Minibinder variants against Pseudomonas acireductone dioxygenase

Target, acireductone dioxygenase from Pseudomonas: MSYVAVYPVATPDTPNKVLTHFDDIRSTLAEHGVRFERWQPGFIEKGASDTAMIAAYQPQIDTLGYAAAEVASVTRDHPQKDELRAQFLDERRYSEDEARFFIAGQGLFSLHIGDYVYGVRCEKNDLLVIPAGLPHWFDMGDNPHCVTLRLFNTVEGHVPDFTGDTLARLFPGLDD

Starting design, a 75-residue minibinder: DPNAELSRRYEFRIDIEPAPDGRRLYVRATFRRIEDGEVATDPFYVPAPGGDRRARIRQLMEGVREAAARVEARR

A model of the two together, with the target as the first chain:
Amino acid sequence: MSYVAVYPVATPDTPNKVLTHFDDIRSTLAEHGVRFERWQPGFIEKGASDTAMIAAYQPQIDTLGYAAAEVASVTRDHPQKDELRAQFLDERRYSEDEARFFIAGQGLFSLHIGDYVYGVRCEKNDLLVIPAGLPHWFDMGDNPHCVTLRLFNTVEGHVPDFTGDTLARLFPGLDD
Amino acid sequence: DPNAELSRRYEFRIDIEPAPDGRRLYVRATFRRIEDGEVATDPFYVPAPGGDRRARIRQLMEGVREAAARVEARR
Repeated sequence: MSYVAVYPVATPDTPNKVLTHFDDIRSTLAEHGVRFERWQPGFIEKGASDTAMIAAYQPQIDTLGYAAAEVASVTRDHPQKDELRAQFLDERRYSEDEARFFIAGQGLFSLHIGDYVYGVRCEKNDLLVIPAGLPHWFDMGDNPHCVTLRLFNTVEGHVPDFTGDTLARLFPGLDD
Repeated sequence: DPNAELSRRYEFRIDIEPAPDGRRLYVRATFRRIEDGEVATDPFYVPAPGGDRRARIRQLMEGVREAAARVEARR
């Protein structure tokens, strides 16, 4: 299920709030400029190409106004799954929004906002937009299943600016 | 996920704060029943966290499931 868990940085193992209702998730994230939506599922045949998956969501993609869309897919059989997971576990920020829609599977975005970390578990049909400059990390889990649309304006806007902060490892991951 | 049956019947919110004794956590689980929107809150305590993170999260969620069962029993 989709949820938000709010952790004080001082006590990273214990949330002070957990929300599972869509309106509560959306309104809580909106307080910090983070966009959360749920889309109607598109029709996608088994084994669909990246192009077919993008086409299935083209009307929704068009409403967002980003210049480009691509599919990013990591499954448990991916030969580089452990390296990919490790790459996203360090806190970073980007100069553009990170807009991510889940076609299938799940992932955990952890947002470092002031003295809190907001754990946002996304799953199929969830859109998350993290605004430019917001420090965060992403965990696809030990046995990843994560098929997403990545929506963006420029490649240069998605070169990670790592913060050097090591607190990310103190917070629960996707499998916790 | 052992929470699948819970999420089929309820949307929930969990508020967690230190207990007055400084040693336990005071948890308030608020449930909204999906079928009719009825809201109920059931509070409980858990021991303050120590040791294994996965065990602590499991203990919290066991408490939430027990709170949901108490709410269901009051129907």

The site centres on the target's strand from N16 to L19 and the loops at either end. The binder's first strand pairs with it through backbone hydrogen bonds, which join binder F12, I14 and I16 to target T20, V18 and N16, respectively. Binder E11 and R32 meet target H21 at one end, while R53, R54, R56 and I57 of the binder's second helix face target D13 and the target's C-terminal stretch, L170 to D176.

Every effect described here rests on a computed assessment of a predicted interface, so neither structures nor outcomes are measured. Each step makes one or more substitutions in the parent, meaning the best design up to that point.

1. I14E and R32M are made together. Binder I14 rests against target V18 in the middle of the paired strand, and binder R32, on the second strand, hydrogen-bonds to target H21. With these substitutions, the predicted association deteriorates sharply, and the starting design stays the parent. The variant cannot be placed reliably on the target, so its contacts are unknown. A carboxylate beside a nonpolar valine is a plausible cause, but its effect cannot be separated from that of losing the arginine.

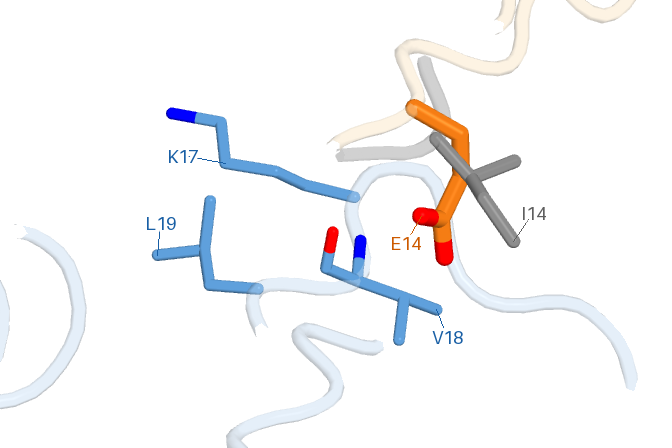
I14E, laid onto the parent's pose near target K17, V18 and L19, with the old side chain gray, the new one orange and target residues blue. Here and below, any dashes link polar atoms that lie close in one sampled model; the text follows the consensus of the predictions, so the two can differ.

2. R13M replaces a first-strand arginine that lies against target L19, close to the like charge of target K17. Swap in methionine and the binder is predicted to bind much like the parent, which is kept. M13 still touches target L19, and binder D15 gains a salt bridge to target K17, while binder R32 loses its hydrogen bond to target H21. Either these changes offset each other or the charge repulsion costs little to begin with.

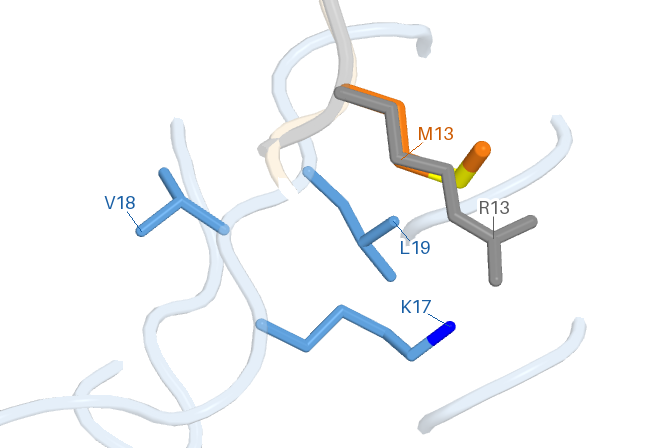
R13M beside target K17, V18 and L19.

3. The binder is altered by D15S, at a first-strand position that only grazes target N16 and K17. Its modelled grip stays about as it was, and the substitution is not carried forward. S15 just brushes target N16, and the acidic side chain appears to contribute little in the parent.

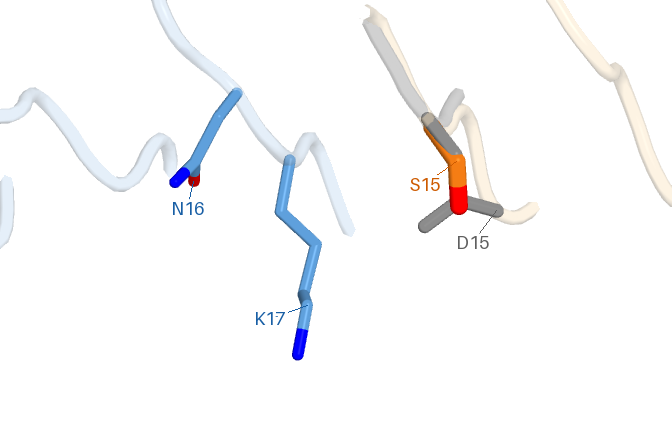
D15S with target N16 and K17.

4. R56K changes a second-helix arginine that leans on target D13 and forms a salt bridge with it. The variant roughly keeps its predicted affinity, and the parent is unchanged. K56 retains the salt bridge without the packing, which suggests that the arginine's particular shape is not needed.

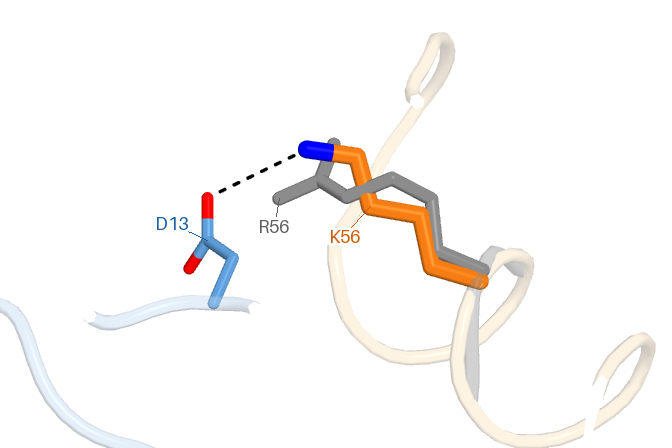
R56K opposite target D13.

5. E11T falls early in the first strand, where the glutamate touches target H21 and hydrogen-bonds to it. With this substitution made, binding is expected to improve greatly, and the variant becomes the parent. T11 keeps both interactions with target H21 and also rests against target T20. Threonine branches at its beta carbon and favors strand geometry, so it may steady this end of the pairing as well as fit it more closely.

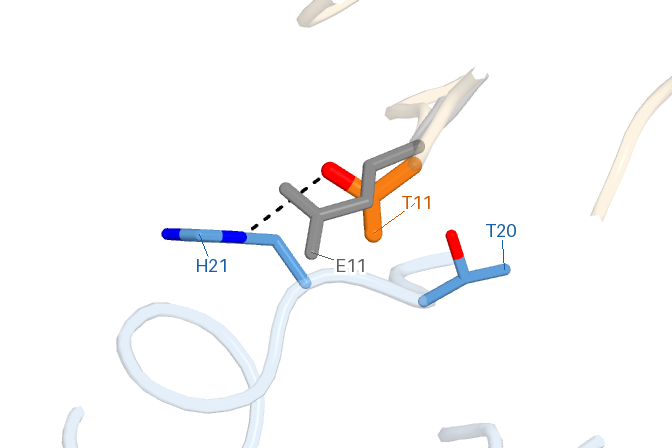
E11T next to target T20 and H21.

6. R13W puts a large aromatic ring in place of the arginine that lies on target L19 near target K17. With it, the computed association seems to deteriorate, so R13 stays. W13 holds the contact with target L19, binder D15 pairs with target K17, and binder L25 and P49 reach target T14 and D13. However, binder S7 leaves target M1, binder T11 loses its hydrogen bond to target H21, and binder F12 loses its backbone pairing with target T20. Accommodating the ring probably loosens that end of the strand.

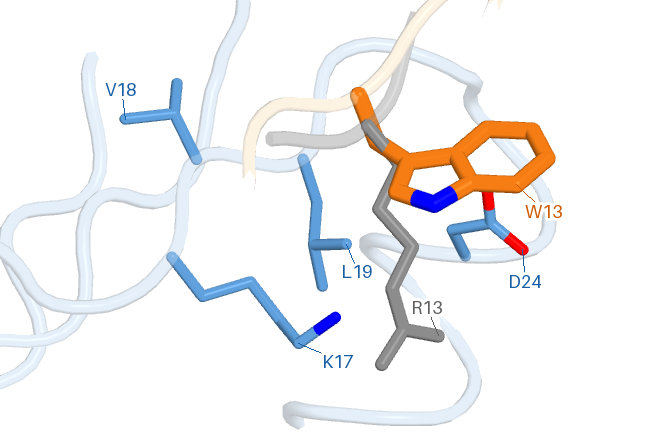
R13W among target K17, V18, L19 and D24.

7. S7E changes a serine in the binder's first helix that touches target M1. Swap in glutamate and the design ends up a stronger binder in the prediction, so E7 joins T11 in the parent. E7 touches the same methionine and forms no new salt bridge with the target, so the contacts do not explain the gain. A longer side chain that favors helices more than serine does is one possible reason.

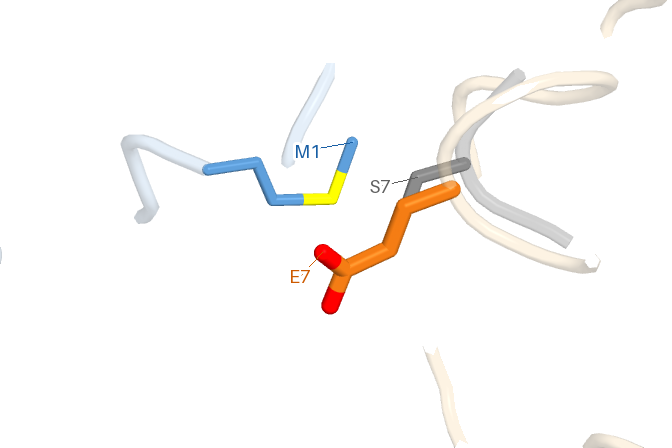
S7E beside target M1.

8. The first strand is altered by Y10Q and D15P. Binder Y10 has only glancing contact with target M1, as does binder D15 with target N16 and K17. The predicted grip is greatly loosened, and neither substitution is kept. Q10 has no consistent partner, P15 remains at the fringe, and the binder shifts on the target. Binder E7 and F12 lose their packing on target M1, and F12 also on target T20, while binder P49, R56 and I57 pick up target D13, D176 and Y3, respectively. Proline lacks a backbone NH and tends to distort strands, making it the likelier cause, though neither substitution is tested alone.

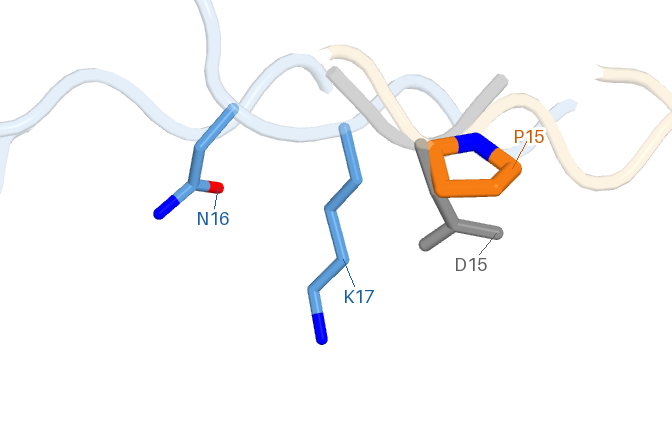
D15P with target N16 and K17.

9. I14L and R56F are combined. Binder I14 pairs with and lies against target V18, and binder R56 forms a salt bridge with target D13. The variant gains predicted affinity, and both substitutions pass into the parent. L14 keeps the backbone pairing and side-chain contact with target V18. F56 gives up the salt bridge and settles on target P15, while binder L25 and P49 come against target T14 and D13. Aromatic rings often stack well on proline, and leucine may fit the valine better, but the credit cannot be divided between them.

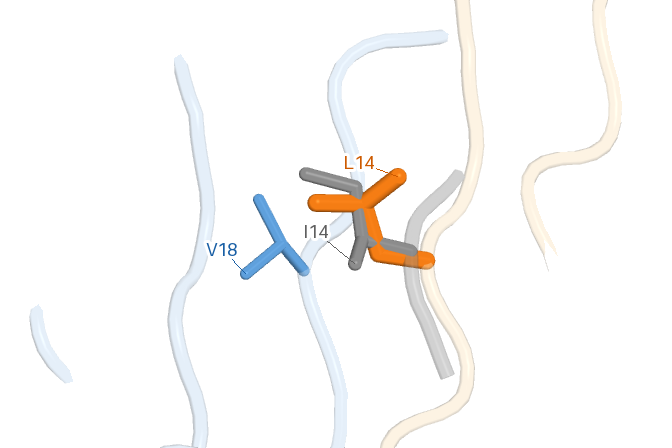
I14L against target V18.

10. F12Y adds a hydroxyl to a first-strand residue that touches target T20 and is tied to it by backbone hydrogen bonds. Binding is predicted to be essentially untouched, and F12 stays. Y12 makes the same contacts, probably because the hydrogen bonds rely on the backbone and either ring can supply the packing.

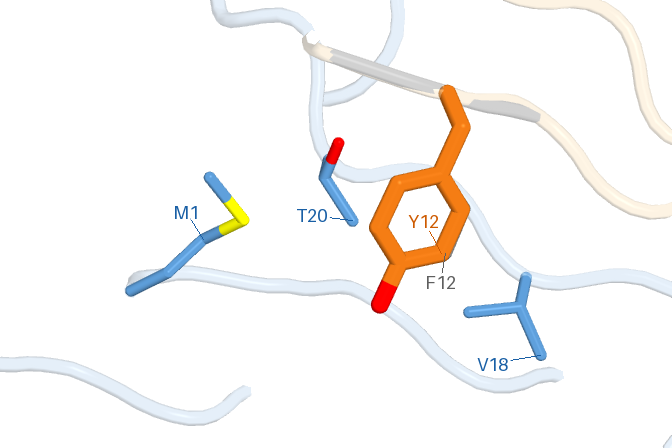
F12Y near target M1, V18 and T20.

11. T11L and I16Y change opposite ends of the paired strand. Binder T11 touches target T20 and hydrogen-bonds to target H21, while binder I16 lies against target P15 and N16 and pairs with the backbone of N16. With both substitutions, the modelled association deteriorates severely, and the parent stands. No dependable arrangement of the complex emerges. Leucine cannot make threonine's side-chain hydrogen bond, and tyrosine is much bulkier than isoleucine, so either could contribute.

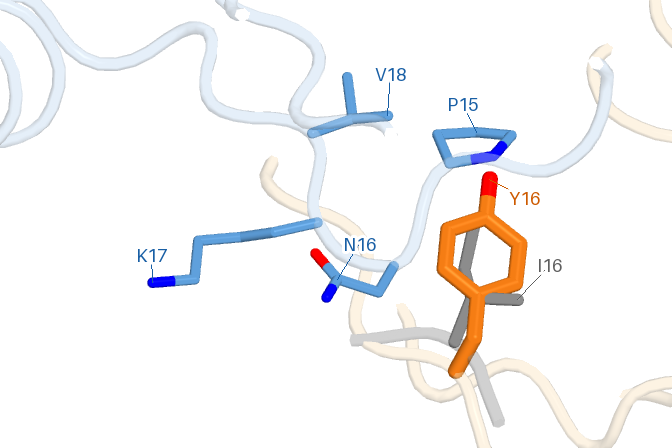
I16Y, laid onto the parent's pose, with target P15, N16, K17 and V18.

12. R13L and R54H remove two arginines. Binder R13 lies on target L19 near target K17, and binder R54, in the second helix, forms a salt bridge with target D176 in this parent. Swap in both and the design is expected to bind about as well as the parent, which is retained. L13 keeps the contact with target L19, H54 touches target D176 without a salt bridge, and binder D15 gains one to target K17. Both arginines may be dispensable, or a small gain may mask a small loss.

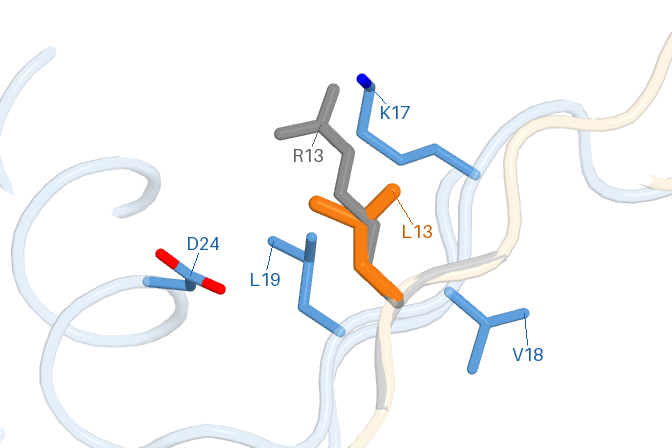
R13L among target K17, V18, L19 and D24.

13. The binder is altered by D15F, where the aspartate skims target N16 and K17. Its computed grip is loosened, and D15 stays. F15 lies against target K17, and binder R13 moves away from that lysine into a salt bridge with target D24. Both changes look favorable, but binder F56 loses its contact with target P15. Since serine is tolerated here, the ring's bulk may be unsettling the neighboring packing.

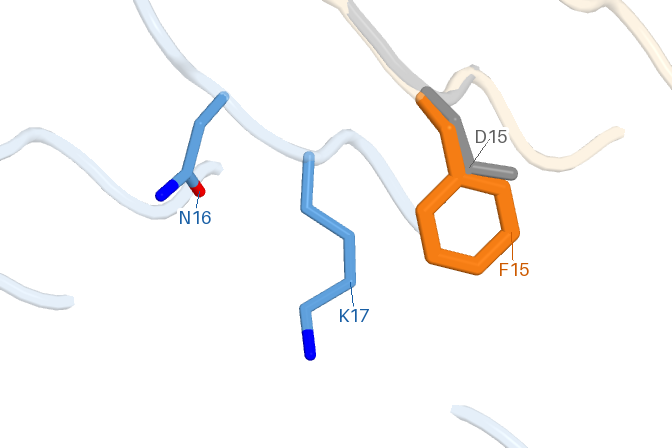
D15F with target N16 and K17.

14. I16Y is now made alone, replacing the isoleucine that rests on target P15 and N16. The variant suffers a large loss of predicted affinity and is set aside. Y16 keeps the backbone pairing and spreads across target P15, N16, K17 and V18, but binder F56 and I57 lose their hold on target P15 and D176. The ring seems to gain its contacts at the expense of the second helix. This substitution could account for the outcome of step 11, leaving the effect of T11L unknown.

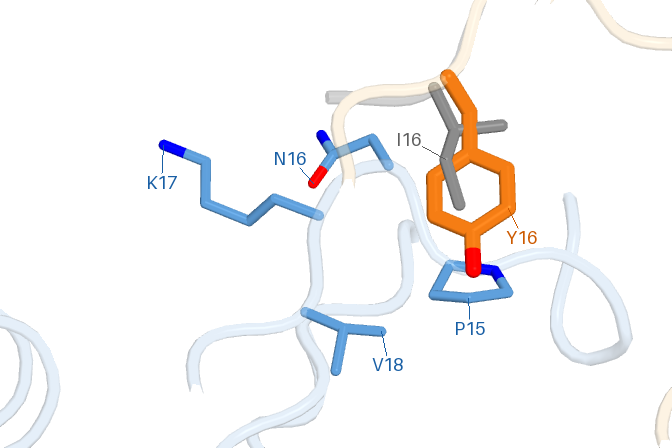
I16Y alongside target P15, N16, K17 and V18.

15. I16H puts a smaller, more polar ring in place of the same isoleucine, against target P15 and N16. If it were adopted, binding would be expected to suffer badly, so I16 stays. H16 preserves the local packing and backbone pairing and adds a hydrogen bond to the backbone of target P15, yet binder F56 again parts from that proline. Both rings tried here point to a need for a compact aliphatic side chain that leaves room for the helix.

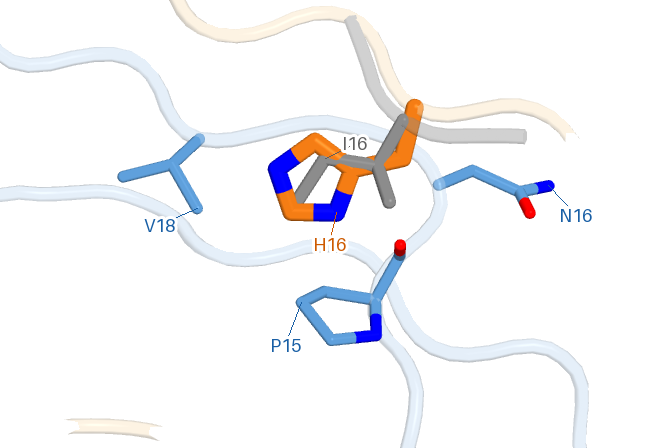
I16H near target P15, N16 and V18.

16. R13A trims the arginine beside target L19 and K17 to a methyl group. With it, the predicted association seems to hold, and the parent is unchanged. A13 makes only faint contact with target V18, L19 and D24. Packing on target L19 therefore appears to add little, although its loss could be balanced by removing the like charge near target K17.

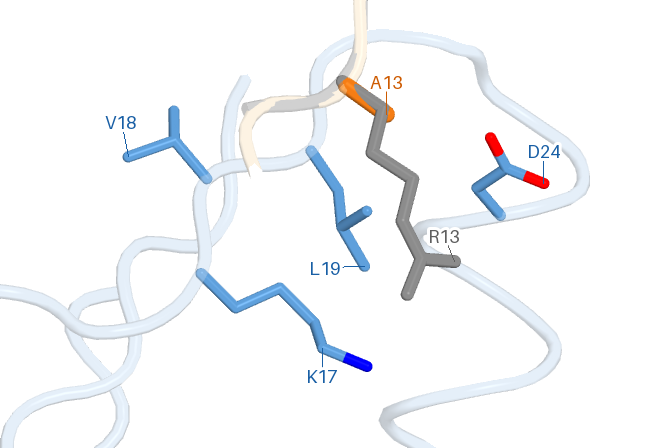
R13A among target K17, V18, L19 and D24.

17. E7K reverses the charge of the first-helix residue that touches target M1. Swap in lysine and the binder is modelled as binding much like the parent, so E7 is kept. K7 touches the same methionine. The advantage over serine thus probably comes from length or helix preference, which glutamate and lysine share, and not from the sign of the charge.

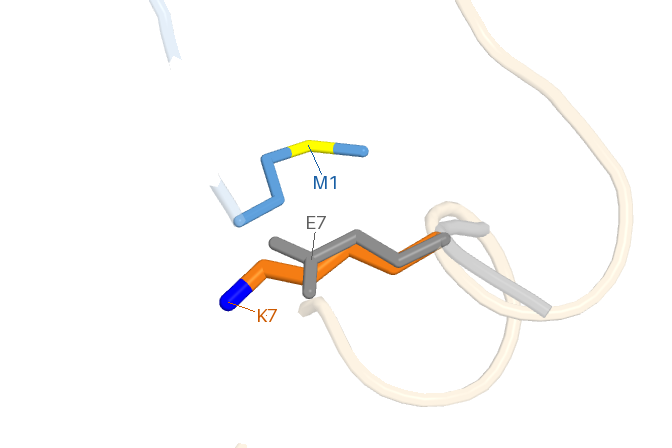
E7K beside target M1.

The best design overall is the one from step 9, which carries S7E, E11T, I14L and R56F. It is predicted to bind far better than the starting design, and its interface is modelled with confidence.

Final design: DPNAELERRYTFRLDIEPAPDGRRLYVRATFRRIEDGEVATDPFYVPAPGGDRRAFIRQLMEGVREAAARVEARR

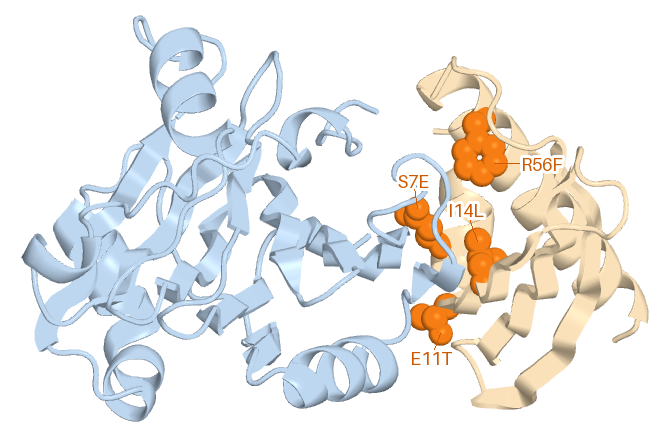
The whole final complex, with the target pale blue, the binder pale orange and the side chains that differ from the start as orange spheres.

Against this target, the predictions favor a regular binder strand whose positions 12, 14 and 16 pair with the backbone of target T20, V18 and N16. The clearest side-chain preferences are threonine at binder position 11, facing target T20 and H21, and isoleucine at position 16, against target P15 and N16. Binder position 14 suits an aliphatic residue on target V18, and position 12 accepts phenylalanine or tyrosine. Binder position 13 tolerates arginine, methionine or alanine, and position 15 aspartate or serine. At binder position 7, a long, helix-friendly residue of either charge serves beside target M1.

In the second helix, the favored design sets binder F56 on target P15, a contact that arrives together with L14. Binder R53 bridges target D13 and D176, and binder R54 and I57 also meet D176, although R53 and I57 are never varied. The predictions argue against tyrosine or histidine at binder position 16 and bulky aromatics at 13 or 15. Less certainly, because each comes with a second substitution, they disfavor an acid at 14 and proline within the strand. Added contacts tend not to help predicted binding when they cost the pairing at target T20 or the packing on target P15.